Mutating a minibinder against transcription elongation factor GreA

The target, GreA from Eubacteriales: MSQSKISASTKKKLEEELEYLISVGREEIAQKIKEARSFGDLSENSEYDEAKNEQAKLEAKISKLEDMINNSIVIADDELSSEEVGLGCIVKLKDLNKNVELQYSIVSSFEANPSEGKISDQSPLGKLMLGKKVGAVVELAAVNRKFEILEISLQ

The starting 93-residue binder: SDDADLDVILGIEDGGDPSIARLKRRFRRARRRYRLSRAQFRRIRRLLERFVHAVAAGPAPSDAELRRRTRRFLRRVIAVIEFGPDAPDADLQ

The predicted pose of the binder on its target:
Amino acid sequence: MSQSKISASTKKKLEEELEYLISVGREEIAQKIKEARSFGDLSENSEYDEAKNEQAKLEAKISKLEDMINNSIVIADDELSSEEVGLGCIVKLKDLNKNVELQYSIVSSFEANPSEGKISDQSPLGKLMLGKKVGAVVELAAVNRKFEILEISLQ
Amino acid sequence: SDDADLDVILGIEDGGDPSIARLKRRFRRARRRYRLSRAQFRRIRRLLERFVHAVAAGPAPSDAELRRRTRRFLRRVIAVIEFGPDAPDADLQ
């Protein structure tokens, strides 16, 4: 398994997101579970089920962030060429259906802002591009679009 | 081209959802029945690109949410075809 390359600033942002999820996120979920149990004797406890589902999602996200941080190689900004799309990359791509060029930064879900061109590595297009190299064509069939990766750089 | 955008819409996956298949047939009939103005094509293009961007760049939807968004998108496009470029974004029932 090859290691992802990321900038120092991106790694710092991932570490900040992880710290937030571990501290604030876990406490919020613990409180939701505590409140949901107070209603259990009188009704179906859909609030408890929802809170437990949210807990599972939070813990999966924490584990994924830990894996990304632990498996990433920090690259100085001036050493950039990324061979494959990863977290912290800027990707120039071509929409092959419209024959237009687009640019996205691949960021953590915490930093995602699609209107500014920052898409999460968990987004449908972000997931398809992860691990791909310049020249790869990805297809997002749900919206009938194909994209060709033209250029990959680090933030 | 204007026709390319409409062809893209016809090619969107129905994922085995009968409602999406029915809406695509309704879209096809509306496309044949109405002569579209430039304003209608521009509105359809904006709707299509917003739909594509939201699905591609936003949080990954569940299969059910994706189907709901696809149905809503198709209904909006059909409304623009049938009622004009200023048809409201509200769902048609």

The site on the target includes strand residues Asp95, Tyr104, Ile119, Leu140, Asn144 and Arg145, loop residues Asn97, Lys98, Pro114 and Ala141 to Val143, and helical Pro124 and Leu125. The binder approaches it mainly with helix 3, helped by helices 1 and 4 and nearby loops. All structures and binding effects here are computed, not measured. Each variant is built on, and compared with, the best design so far, which I call the baseline.

1. Gly11Ala and Glu49Gln. Gly11, in binder helix 1, grazes target Asn144, while Glu49 in helix 3 forms salt bridges with target Lys98 and Arg145, near the like-charged Asp95. Per the model, binding drops sharply, and no reliable pose emerges. Glutamine has glutamate's shape without its charge, so lost salt bridges are a plausible cause, though the added methyl at 11 could also matter.

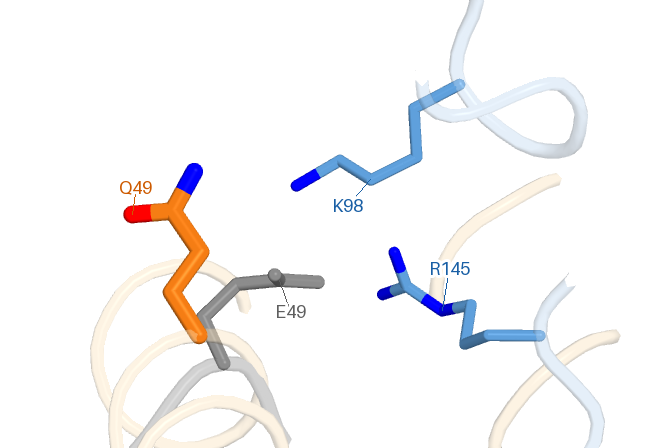
Glu49Gln beside target Lys98 and Arg145, with the old side chain in gray, the new one in orange and target residues in blue. Only one of the repeated predictions is pictured each time, with dashes for its possible hydrogen bonds; only those that persist from model to model count as bonds in the text.

2. Ala57Ile and Leu66Tyr. Ala57, in helix 3, only brushes target Tyr104, Pro114, Ile119 and Ser123, and Leu66 in helix 4 rests on target Ala142. This binder is predicted to bind much more weakly than the baseline. Ile57 packs against target Pro114, Ile119 and Leu125, and Tyr66 hydrogen-bonds to the Ala142 backbone. However, binder Glu49 and Val52 lose their packing on target Lys98 and Arg145, respectively, so the extra bulk may shift helix 3.

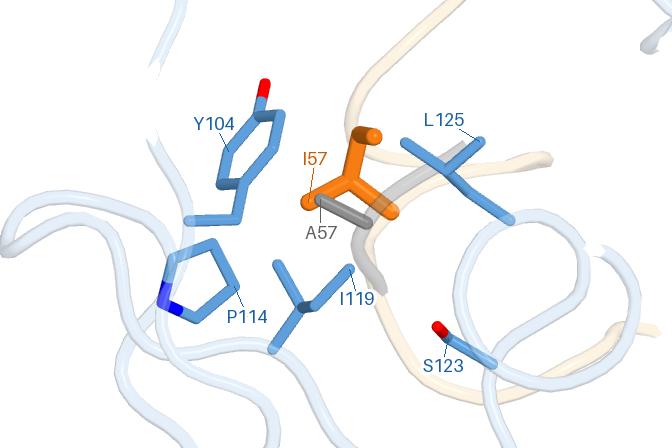
Ala57Ile with target Tyr104, Pro114, Ile119, Ser123 and Leu125.

3. Ala56Lys and Pro59Asn. Ala56, in helix 3, packs on target Leu125 and shares a backbone-to-backbone hydrogen bond with it; Pro59, in the following loop, skims target Pro124. The predicted association is strongly disfavored relative to the baseline, with no dependable placement. Lysine would bring a charge into a close, nonpolar spot, and losing proline may loosen the loop.

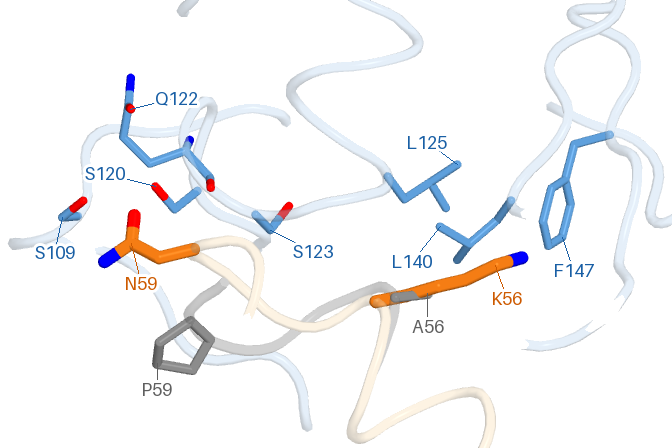
Ala56Lys and Pro59Asn laid onto the baseline pose, near target Gln122, Ser123, Leu125, Leu140 and Phe147.

4. Glu13Pro and Leu48Phe. Glu13, in the loop after helix 1, makes only slight contact with target Ala141 and Ala142, as does helix 3's Leu48 with target Arg145. The computed outcome is a gain, and both mutations enter the baseline. Pro13 packs on both alanines, Phe48 lies against Arg145, and binder Val8 now packs on target Asn144. Proline may suit this small nonpolar surface while stiffening its own loop, but the pair shares the credit.

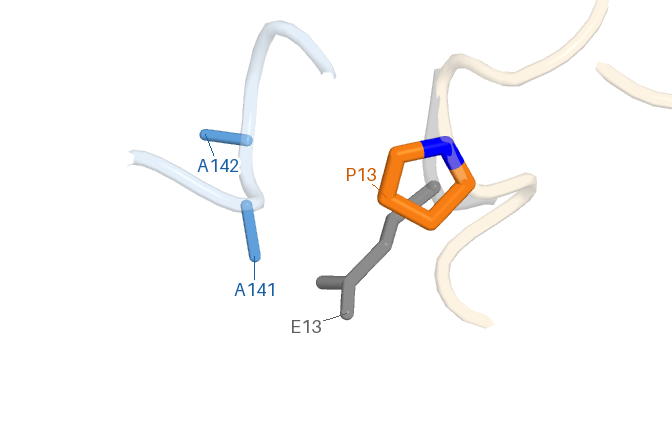
Glu13Pro next to target Ala141 and Ala142.

5. Ala60Pro and Leu66Gln. Ala60, in the loop after helix 3, sits on target Pro124, and Leu66 on target Ala142. Modelled binding moves downward. Pro60 merely grazes target Gln122, Pro124 and Lys127, and binder His53 comes off target Tyr104. Gln66 still reaches Ala142, but an amide is probably a poorer partner for a methyl group, and proline may bend the loop away.

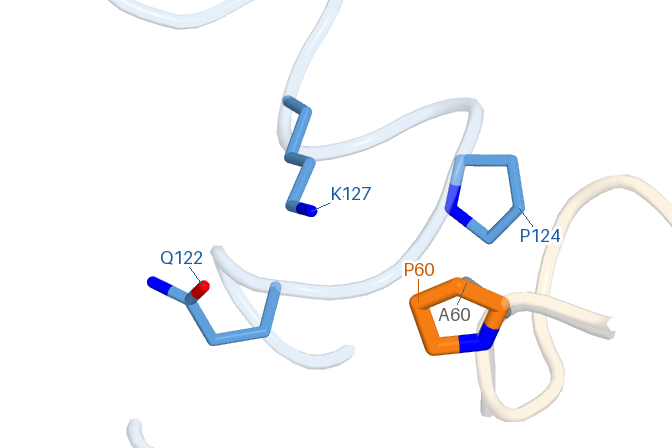
Ala60Pro near target Gln122, Pro124 and Lys127.

6. Val8Glu and Glu49Leu. Val8, in helix 1, packs on target Asn144 and hydrogen-bonds to it through the backbone; Glu49 pairs with target Lys98 and Arg145. This binder is expected to bind more weakly than the baseline. Leu49 keeps only the packing on Lys98. Glu8 takes over both salt bridges, and binder Asp5 also pairs with Lys98, so it seems that charge supplied from helix 1 cannot simply replace charge on helix 3.

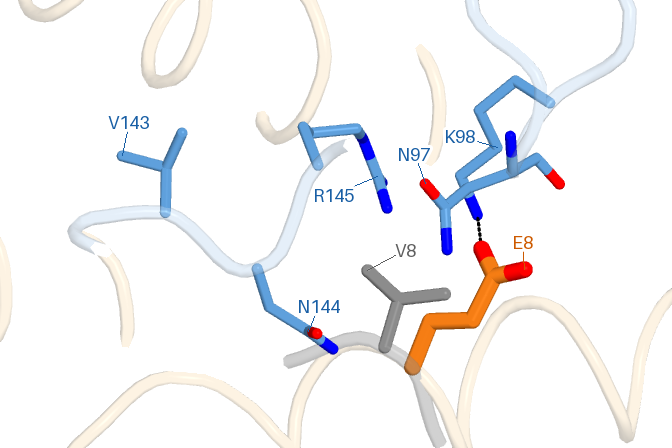
Val8Glu with target Asn97, Lys98, Val143, Asn144 and Arg145.

7. Phe48Val. The baseline's Phe48 ring lies against target Arg145. The predicted association is on par with the baseline, which stays as it is. Val48 hardly reaches the arginine, and binder His53 loses its packing on target Tyr104. The ring appears dispensable, which hints that Pro13 mattered more in variant 4.

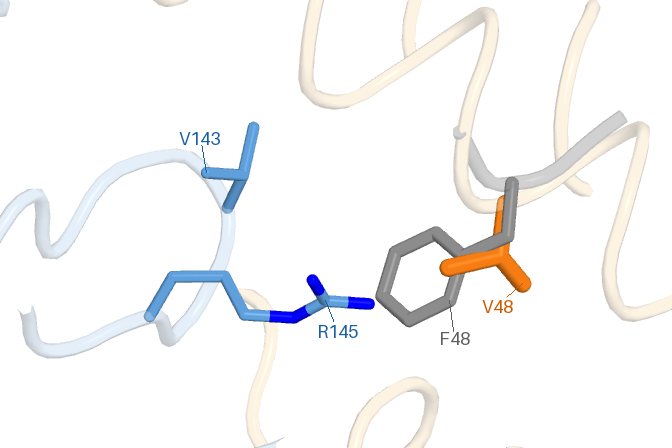
Phe48Val beside target Val143 and Arg145.

8. Asp2Glu. Asp2, at the start of helix 1, has no lasting contact with the target. The computed result is a wash, so the mutation is dropped. Glu2 also stays clear, as you might expect from a charge-preserving swap outside the interface. Binder His53 slips off target Pro114 at no apparent cost.

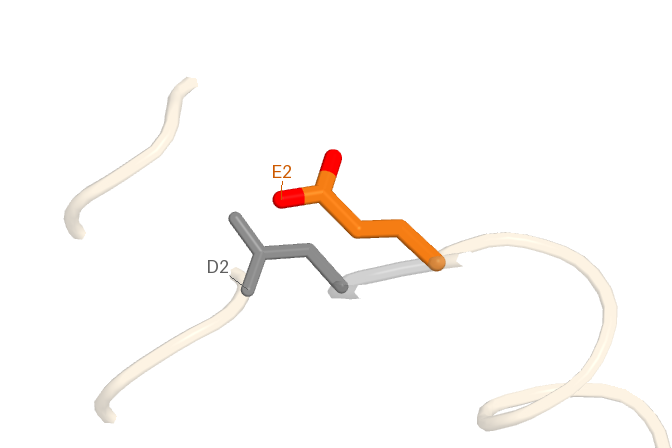
Asp2Glu, with no target residue close enough to draw.

9. Val55Phe and Gly58Tyr. Val55, in helix 3, packs on target Val143, and Gly58, just past the helix, brushes target Ser123 and Pro124. Per the model, binding falls steeply, and the binder finds no trustworthy pose. Either ring could crowd a close-fitting surface, and the turn out of the helix may need glycine's backbone freedom.

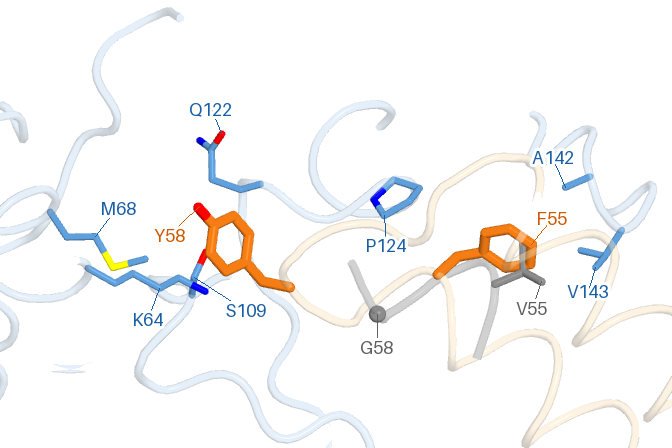
Val55Phe and Gly58Tyr, with target residues including Gln122, Pro124, Ala142 and Val143.

10. Arg45Ile and Glu49Tyr. Arg45, in helix 3, makes no consistent target contact, whereas Glu49 bridges target Lys98 and Arg145. This binder is predicted to bind far more weakly than the baseline, and its position is uncertain. Tyrosine removes the charge and adds bulk. Every Glu49 replacement so far accompanies a loss, which implicates the carboxylate, although each comes with another mutation.

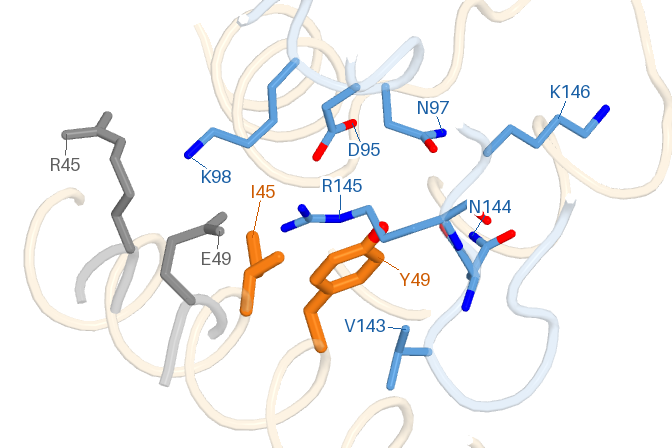
Glu49Tyr and Arg45Ile laid onto the baseline pose, near target Asp95, Lys98 and Arg145.

11. Val8Leu. Val8 meets target Asn144 through both packing and a backbone hydrogen bond. The modelled association is favored over the baseline, and Leu8 is carried forward. The hydrogen bond survives, while the longer side chain now packs on target Asn97 instead. This mutation stands alone, so it earns the credit; leucine's reach, and perhaps its greater helix preference, are likely reasons.

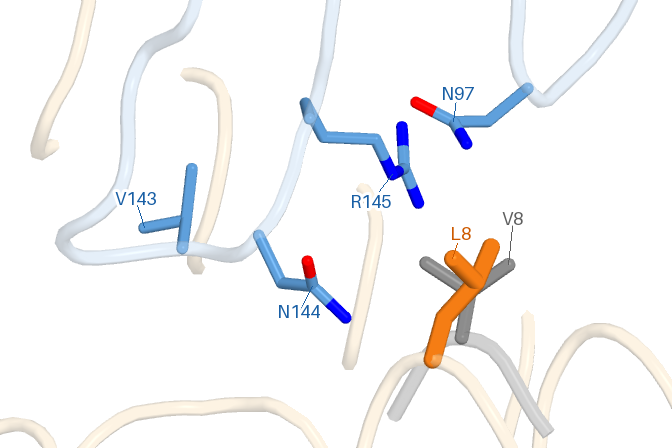
Val8Leu with target Asn97, Val143, Asn144 and Arg145.

12. Pro13Leu and Pro59Tyr. Pro13 covers target Ala141 and Ala142, and Pro59 lightly touches target Pro124. The predicted outcome is a large loss. Leu13 still packs on both alanines, Tyr59 reaches target Pro114, and binder His53 hydrogen-bonds to target Tyr104, but binder Ala60 leaves Pro124. Removing the prolines may cost both loops their preset shape, which new contacts need not repay.

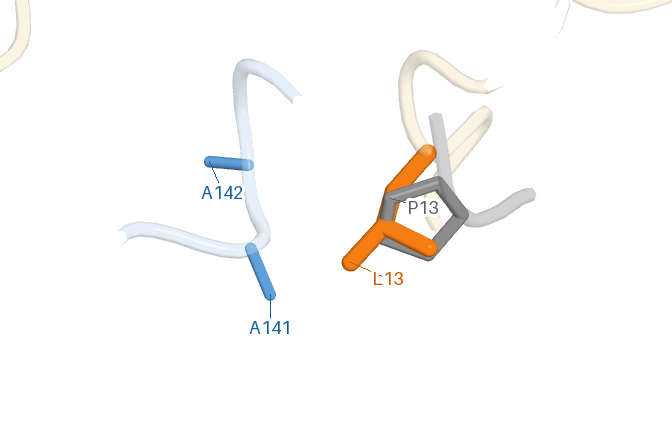
Pro13Leu next to target Ala141 and Ala142.

13. Leu8Glu and Ala56Met. Leu8 packs on target Asn97, and Ala56 lies against target Leu125, backbone bonded to backbone. Computed binding moves downward. Glu8 hydrogen-bonds to Asn97 and forms a salt bridge with target Arg145, which binder Phe48 no longer packs on. Met56 keeps the backbone bond and extends to target Tyr104, Leu140 and Phe147. These added contacts don't explain the loss; the cost of stripping water from glutamate or accommodating methionine might.

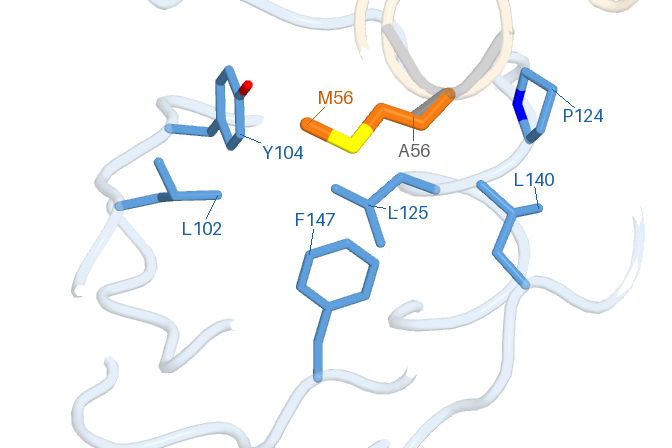
Ala56Met among target Leu102, Tyr104, Pro124, Leu125, Leu140 and Phe147.

14. Leu8Gln and Phe48Leu. Leu8 rests on target Asn97, and Phe48 on target Arg145. This binder is predicted to bind about as strongly as the baseline, and neither mutation is kept. Gln8 hydrogen-bonds to Arg145 and to the backbone of target Val143 and Asn144, while Leu48 only skims Arg145. Position 8 apparently tolerates a neutral polar side chain, with hydrogen bonds perhaps standing in for leucine's packing.

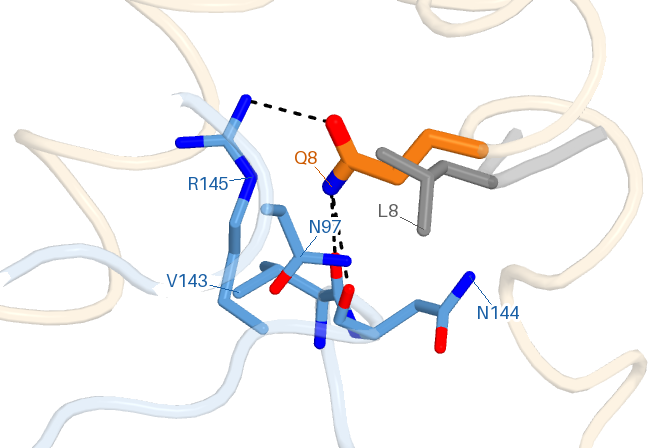
Leu8Gln with target Asn97, Val143, Asn144 and Arg145.

15. Val52Arg and Val55Met. These valines, a turn apart on helix 3, both pack on target Val143, and Val52 also touches target Arg145. The predicted association is heavily disfavored, and no convincing complex forms. Arg52 would put positive charge near target Lys98 and Arg145, and either longer side chain could spoil the fit around Val143.

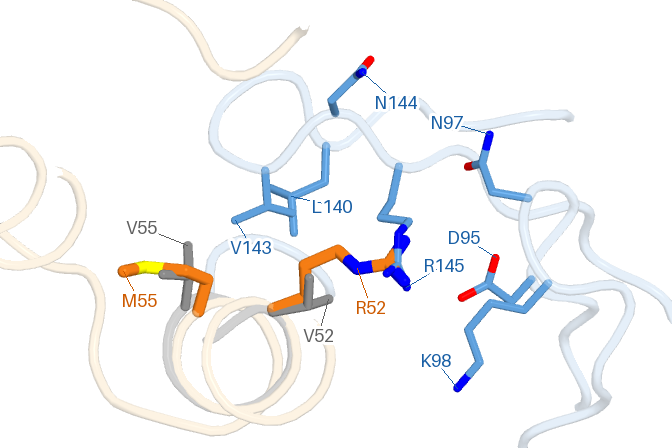
Val52Arg and Val55Met laid onto the baseline pose, near target Lys98, Leu140, Val143 and Arg145.

16. Leu8Phe and Ala56Leu. Leu8 contacts target Asn97 and Asn144, and Ala56 holds the backbone link to target Leu125. The modelled outcome is a large loss, without a reliable pose. Phe8 may be too bulky, but lysine, methionine and leucine at 56 now all appear in weaker variants. Alanine may best allow that close backbone approach, with flexible methionine the least disruptive substitute.

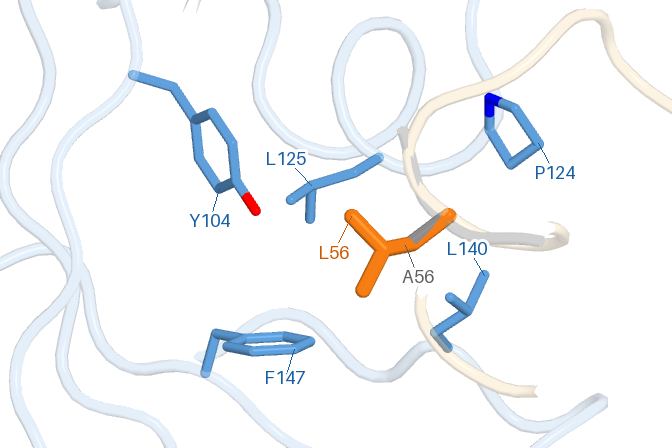
Ala56Leu with target Tyr104, Pro124, Leu125, Leu140 and Phe147.

17. Ala57Arg. In the current baseline, Ala57 packs on target Pro114. Per the model, binding moves neither up nor down, so alanine stays. Arg57 packs on target Tyr104, Pro114 and Ile119 and hydrogen-bonds to the Pro114 backbone. There is evidently room here, but confining a long, charged side chain may cancel the benefit.

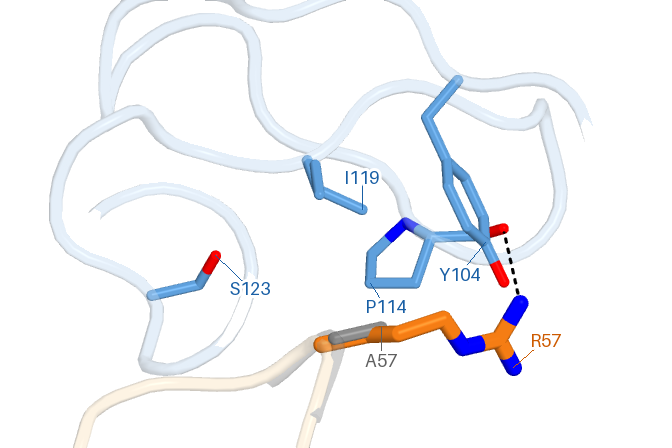
Ala57Arg with target Tyr104, Pro114, Ile119 and Ser123.

18. Phe48Leu and Ala57Val. Phe48 lies on target Arg145, and Ala57 on target Pro114. This binder is predicted to bind more strongly than the baseline, and both mutations are kept. Leu48 only grazes Arg145, while Val57 packs on target Tyr104, Pro114 and Ile119; binder Ala56 loses its Leu125 packing but keeps the hydrogen bond. Since position 48 seems tolerant, valine filling this nonpolar patch is the likelier cause, though it is never tested alone. The larger Ile57 of variant 2 may overfill the patch, or Tyr66 may be responsible there.

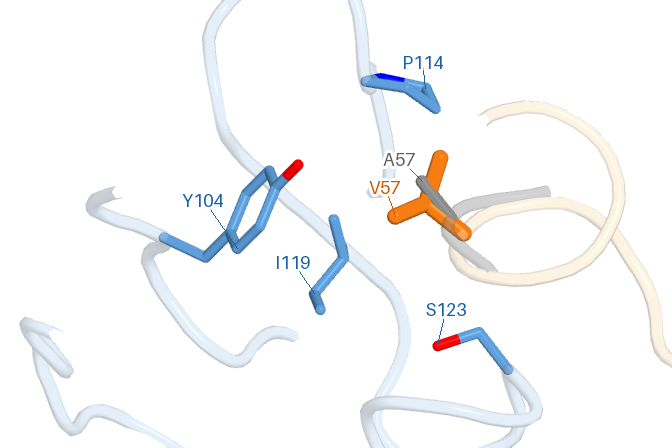
Ala57Val with target Tyr104, Pro114, Ile119 and Ser123.

Variant 18 is the best design overall, with a confidently modelled interface and far stronger predicted binding than the start. It carries Val8Leu, Glu13Pro and Ala57Val, with position 48 back at its original leucine.

The final sequence: SDDADLDLILGIPDGGDPSIARLKRRFRRARRRYRLSRAQFRRIRRLLERFVHAVAVGPAPSDAELRRRTRRFLRRVIAVIEFGPDAPDADLQ

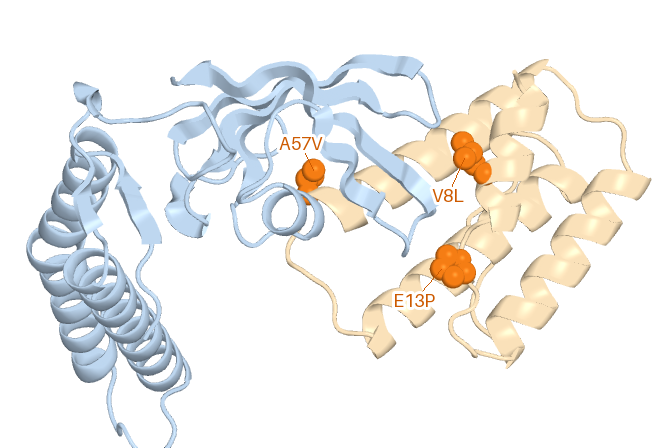
The final complex, with the target in pale blue, the binder in pale orange and side chains that differ from the start as orange spheres.

So what does this target want? The predictions favor a compact nonpolar face on binder helix 3, with Phe51, Val52 and Val55, plus loop residue Ile12, gathered around target Val143. They also favor Glu49 opposite target Lys98 and Arg145, little Ala56 where the backbone bonds to target Leu125, and a modest hydrophobic side chain such as valine at 57 against target Tyr104, Pro114 and Ile119.

Around that core, they favor Leu8 on target Asn97 with its backbone bond to Asn144, Pro13 over target Ala141 and Ala142, Ala60 on target Pro124, and Leu66 on Ala142. Binder position 48 seems to accept various nonpolar residues.

The changes to avoid, by these predictions, are removing the charge at binder position 49, enlarging 52, 55 or 56, putting glutamate at 8, and disturbing the Gly58 to Ala60 loop. That evidence comes from paired mutations, so individual blame is uncertain. Judge a side chain by how it fits, because extra contacts here often bring no predicted gain.